Interviewer: How does a binder grip a helical surface where hydrophobic patches lie among charged side chains? Our target is a DUF982 domain-containing protein from Pseudomonadota.

Target sequence: MNDRMFDSPVFIKNGNNFIQEIACLEDALEFLYEWPKPRRTPIYHTAVRACQHAFQSDYPLAFAKSAFEGFARSAKVLEELAVPPAWMTSRNSGHGGKVA

Starting minibinder: HRRRFRRVRLNEASDAMLREFVERLRRRGMSDEEIIRELLRHNGELLRELREYTEEYLRRAGDGEEAREIRRSYRENLEALVRLMIRAFRAVQ

In silico complex, binder last:
Amino acid sequence: MNDRMFDSPVFIKNGNNFIQEIACLEDALEFLYEWPKPRRTPIYHTAVRACQHAFQSDYPLAFAKSAFEGFARSAKVLEELAVPPAWMTSRNSGHGGKVA
Amino acid sequence: HRRRFRRVRLNEASDAMLREFVERLRRRGMSDEEIIRELLRHNGELLRELREYTEEYLRRAGDGEEAREIRRSYRENLEALVRLMIRAFRAVQ
Repeated sequence: MNDRMFDSPVFIKNGNNFIQEIACLEDALEFLYEWPKPRRTPIYHTAVRACQHAFQSDYPLAFAKSAFEGFARSAKVLEELAVPPAWMTSRNSGHGGKVA
Repeated sequence: HRRRFRRVRLNEASDAMLREFVERLRRRGMSDEEIIRELLRHNGELLRELREYTEEYLRRAGDGEEAREIRRSYRENLEALVRLMIRAFRAVQ
């Protein structure tokens, strides 16, 4: 199975009160590939490699998640609450909700 | 609001992923020593990649705010990966 689920989503602040849920390696890679090239830092590249390795092989998912969180924290987009308030999320499809 | 309780729960969930990985390797017949060696290899690869990318970016960044931010980010992420490894060792025991 190539679509490996995190044990809990990584929540990304999208500005304007929106939260995006990154629930699996595919979500993480999609987010990373869309990240603006001028903002691609050393931890960005490490996160891409860790997620690619976990997607393509038996690389530990926990390491890929941690590297992605490190990228998101360094980029100042990581929402560090364990469970966002219900009004900020949607339970549909694993991508985050939006409510103001 | 009970934010500290929720943070503790999140950390425990991350340990569950490490335990699941360890259990999967045990089901393949790997010994604890072999599992620890594999975890060290994976973490070492991440650390090496982080260092190499950081060095490349620092060669291109002057000696200003960008370089300071790159160094701060490196230290923070290095510390996180070390903590991850400590938690991974606990999952083996």

Designer: It has to cover the patches while accommodating the charges. All structures and outcomes here are computed, not measured.

Interviewer: Does Y53F, in the binder's second helix, bind less well than the start?

Designer: No, it is predicted to bind far better and becomes the working design. The ring keeps the target's P42 and H45 and adds R49. Losing the hydroxyl may make it easier to bury.

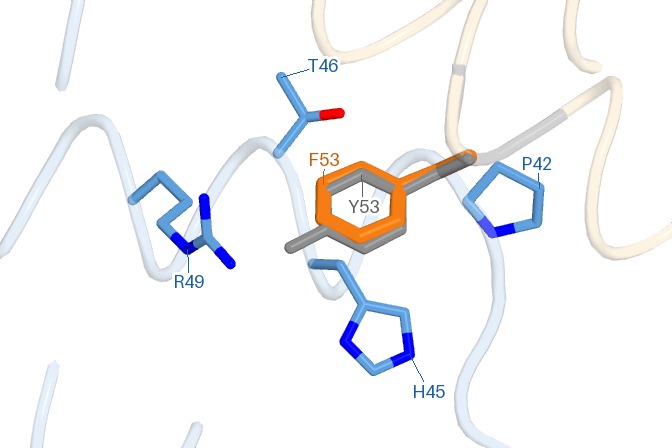
Y53F beside target P42, H45, T46 and R49, with the old side chain gray, the new orange and the target's residues blue. These views use one predicted model apiece and draw its polar contacts as dashes; the text counts only contacts that most of the models share.

Interviewer: Would you expect E45R, in the same helix, to destabilise the complex?

Designer: Yes, the predicted loss is large. The glutamate has no steady partner, whereas arginine packs against and hydrogen-bonds to the target's H53. Binder L18 loses target F63, but the contacts don't readily explain the drop.

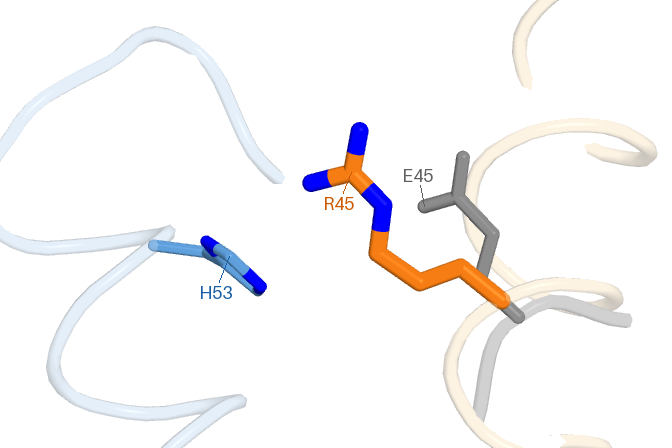
E45R beside target H53.

Interviewer: Describe how E45R/L46F binds compared with the working design.

Designer: Far more weakly, by prediction. The original leucine rests against the target's F63, but this pair yields no reliable placement from which to read new contacts.

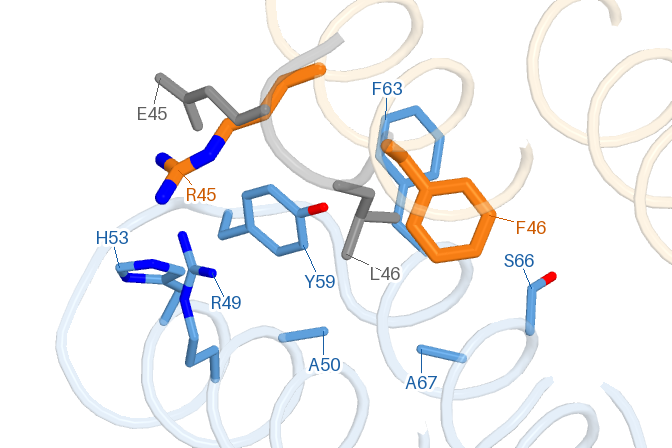
E45R/L46F near target R49, A50, H53, Y59, F63, S66 and A67.

Interviewer: Is H42V, also in helix two, a stronger binder?

Designer: No, it is predicted to be weaker. Histidine lies against the target's Y59, P60 and F63, while valine reaches H53 and Y59. The binder shifts and loses both salt bridges to target D58, suggesting the ring helps seat it.

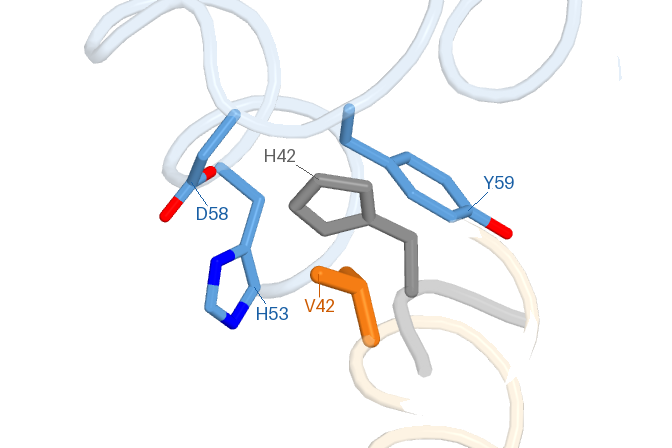
H42V near target H53, D58 and Y59, with the old binder laid onto the new pose.

Interviewer: Does L46F/S73E bind less well?

Designer: Yes, far less well in the model. Serine, in the binder's third helix, hydrogen-bonds to the target's S74. With both replacements the pose is uncertain, and I can't apportion blame.

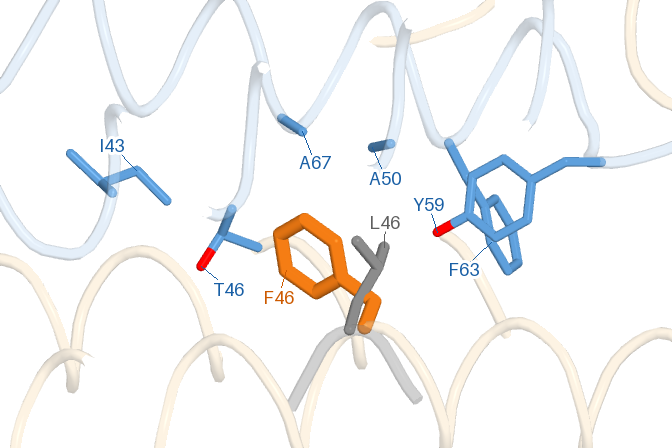
L46F from L46F/S73E, near target I43, T46, A50, Y59, F63 and A67.

Interviewer: Would L46F alone destabilise the complex?

Designer: Yes, severe destabilisation is expected, again without a dependable pose. In this background, a bulkier ring may not fit where leucine meets target F63.

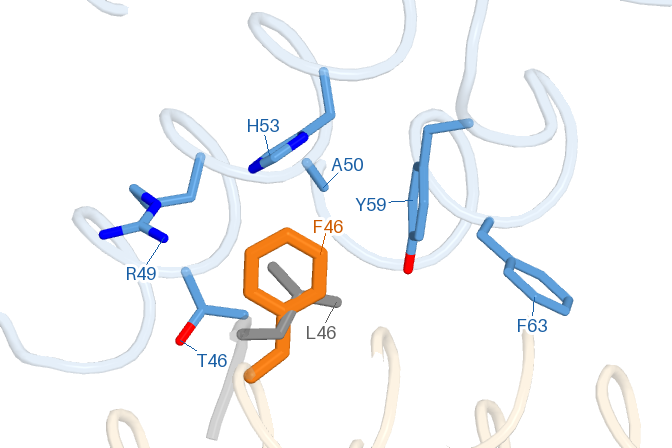
L46F near target T46, R49, A50, H53, Y59 and F63.

Interviewer: How does E45R/L46F/L81F compare?

Designer: It is predicted to bind more tightly and becomes the working design. In the binder's third helix, L81 only grazes target S66, while F81 packs against S66 and A67. Binder F46 settles on target I43, T46 and A67, and binder R45 engages target H53. Since E45R/L46F fares badly, L81F makes the difference here, perhaps by letting the rings fill the interface together.

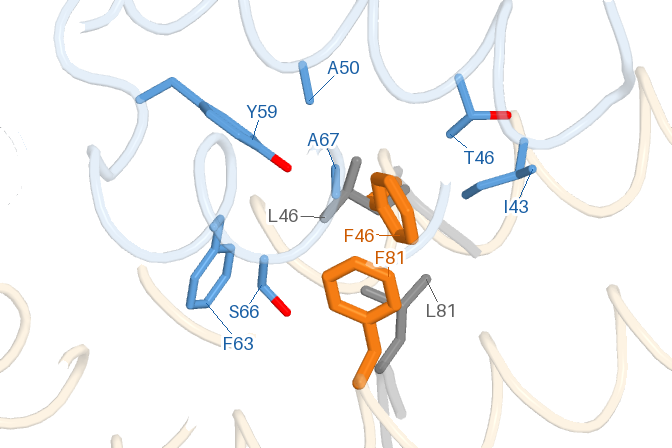
L46F and L81F from this triple replacement, near target I43, T46, A50, Y59, F63, S66 and A67.

Interviewer: Is the design with S73E added a stronger binder?

Designer: No, it is predicted to be far weaker. A small hydrogen-bonding partner for target S74 gives way to a longer, charged one, and no trustworthy pose emerges to show why that hurts.

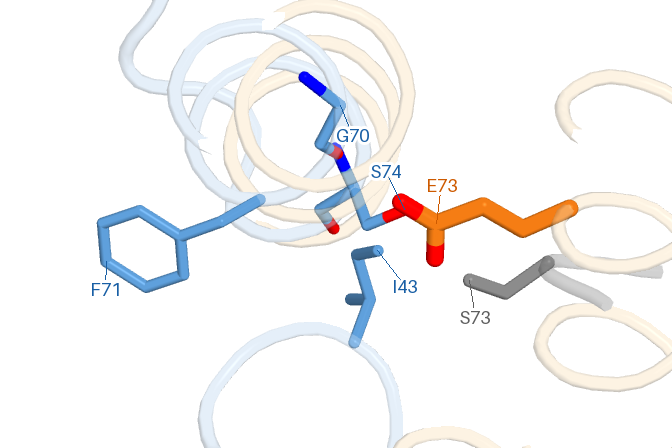
S73E laid onto the earlier pose, near target I43, G70, F71 and S74.

Interviewer: Does L84F, in helix three, bind less well?

Designer: Yes, much less well by prediction, with its placement unresolved. Leucine packs against the target's F63, and extra bulk may be hard to accommodate in this design.

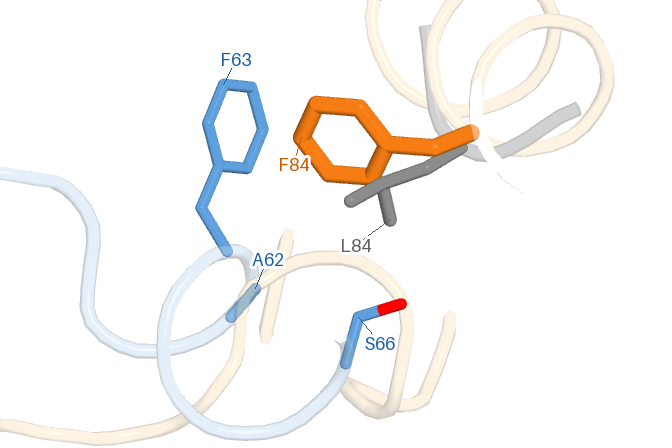
L84F laid onto the earlier pose, near target A62, F63 and S66.

Interviewer: Would you expect F5T/L10I/F53D to destabilise the complex?

Designer: Yes, the modelled loss is large, and the binder moves. The first two replacements, in the opening loop and first helix, give up only glancing contacts. Binder D53 keeps target P42 and forms a salt bridge with R49, but loses H45 and T46. A charge probably substitutes poorly for the ring's packing, though that replacement isn't isolated.

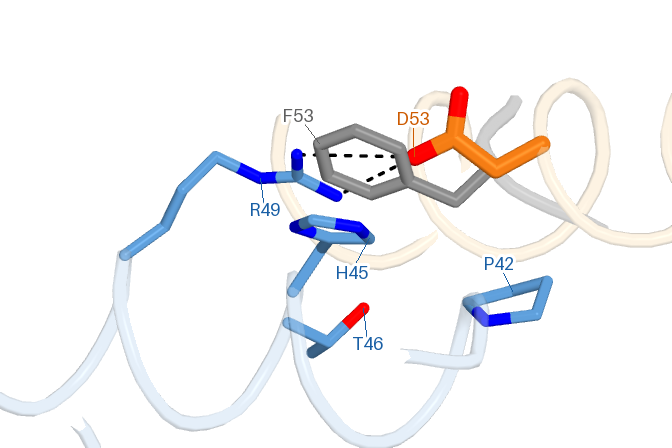
F53D from F5T/L10I/F53D, beside target P42, H45, T46 and R49.

Interviewer: Describe how Y57H, in helix two, binds.

Designer: Far more weakly, the prediction says, with no convincing pose. Tyrosine packs against the target's R40, T41, P42 and H45, and hydrogen-bonds to H45 and the R40 backbone. Histidine may be too short to do all that.

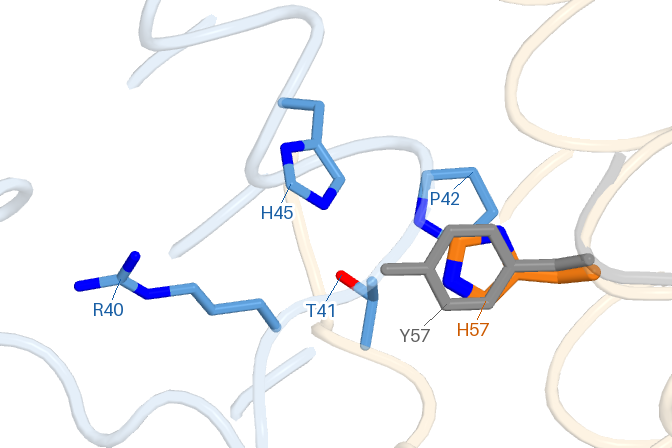
Y57H laid onto the earlier pose, near target R40, T41, P42 and H45.

Interviewer: Is Y57L a stronger binder?

Designer: No, it is expected to be far weaker, and its pose is also uncertain. Leucine offers neither a ring nor side-chain hydrogen bonds. Both results suggest this spot needs tyrosine's reach and polar tip.

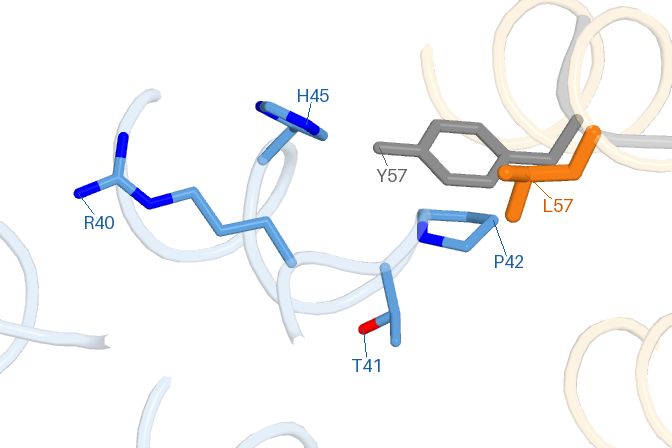
Y57L laid onto the earlier pose, near target R40, T41, P42 and H45.

Interviewer: Does N43S/S73E bind less well?

Designer: No, it is predicted to bind better and becomes the working design. Binder E73 trades serine's hydrogen bond to target S74 for bonds to T41 and the I43 backbone, and packs against I43 and S74. S73E alone fares badly, so N43S matters. Yet the binder's position 43, in helix two, only brushes target F63 before and after, so its contacts don't explain the rescue.

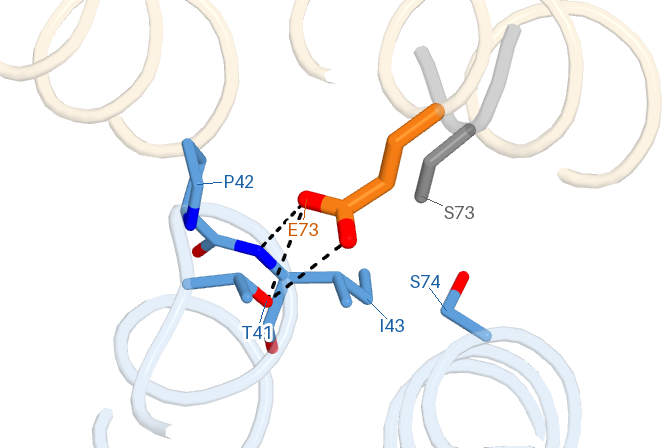
S73E from N43S/S73E, beside target T41, P42, I43 and S74.

Interviewer: Would R4K/L18M/F81P destabilise the complex?

Designer: Yes, greatly, by prediction, leaving no reliable pose. Beforehand, the binder's loop residue R4 has no steady partner, its L18 touches target A62, and its F81 now rests on target F63. Proline removes that ring and may disrupt helix three, but the effects can't be separated.

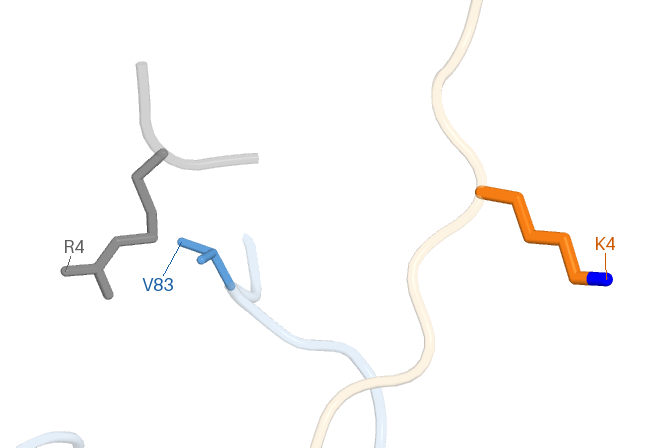
R4K from R4K/L18M/F81P, laid onto the earlier pose near target V83.

Interviewer: How does T54S/F81I/L84F compare?

Designer: It is modelled as binding far more weakly, in a shifted pose. Binder S54 keeps threonine's contact with target P42, and binder F84 spreads across target A62, F63 and S66. Isoleucine, however, hardly reaches target F63, so losing the binder's F81 ring is a plausible cause.

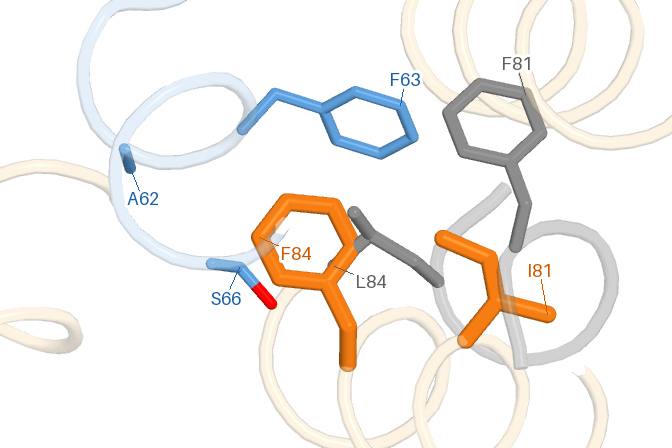
F81I and L84F from this triple replacement, near target A62, F63 and S66.

Interviewer: Is L84F alone, on the current working design, a stronger binder?

Designer: No, it is predicted to bind about as well, so the working design stays. The ring adds target A62 and S66 to F63, but the binder shifts and its R28 loses a salt bridge to target D58. This points to T54S, F81I or their combination with L84F for the preceding loss.

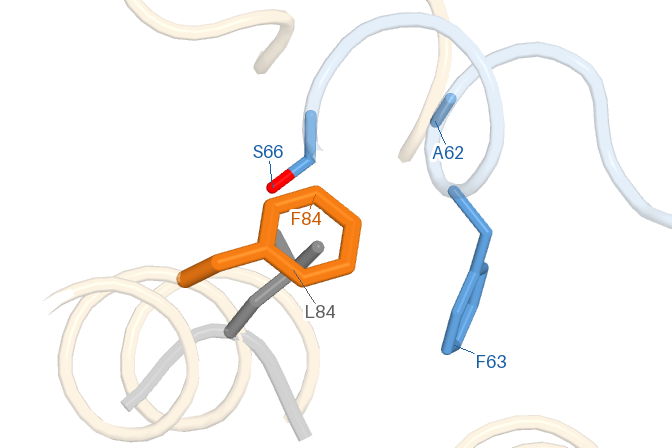
L84F beside target A62, F63 and S66.

Interviewer: Does A13W, in helix one, bind less well?

Designer: Yes, far less well in the model. Alanine sits lightly against the target's D7, S8 and K65, while tryptophan finds no steady partner. Its bulk may displace the binder, which loses the salt bridge to target D58 and the hydrogen bond to target T41.

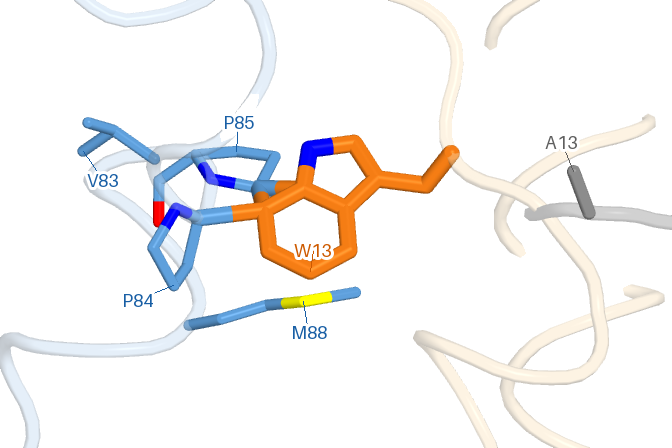
A13W with target V83, P84, P85 and M88, the old binder laid onto the new pose.

Interviewer: Which design is best overall?

Designer: The one carrying N43S/E45R/L46F/Y53F/S73E/L81F. It is predicted to bind far better than the start, with a confidently modelled interface.

Final sequence: HRRRFRRVRLNEASDAMLREFVERLRRRGMSDEEIIRELLRHSGRFLRELREFTEEYLRRAGDGEEAREIRREYRENLEAFVRLMIRAFRAVQ

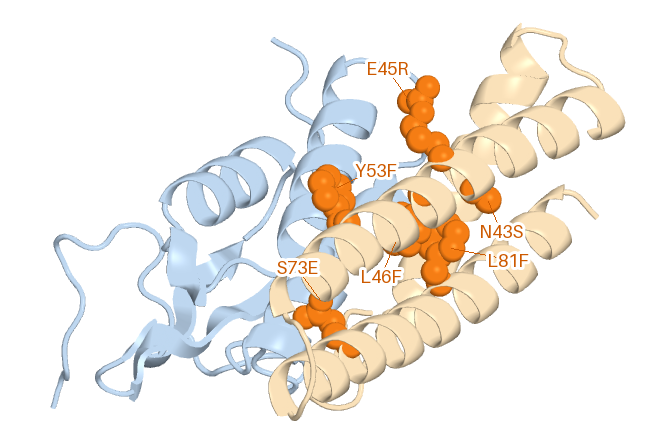
The final complex, with the target pale blue, the binder pale orange and side chains that differ from the start as orange spheres.

Interviewer: What does this target want from a binder?

Designer: The predictions favor rings on two patches. Over the target's P42 and H45, they favor binder F53 for packing and binder Y57 for packing plus hydrogen bonds. Around target F63, they favor binder H42 and F81, with F46 nearby and leucine sufficient at 84. The binder's first helix covers target P60 to A62, and its R28 pairs with target D58.

Some gains depend on company: E45R and L46F are favored together with L81F, and S73E with N43S. The predictions argue against making those first two or S73E unaccompanied, against bulk at binder position 13, and against giving up the rings at 42 and 57, and probably those at 53 and 81.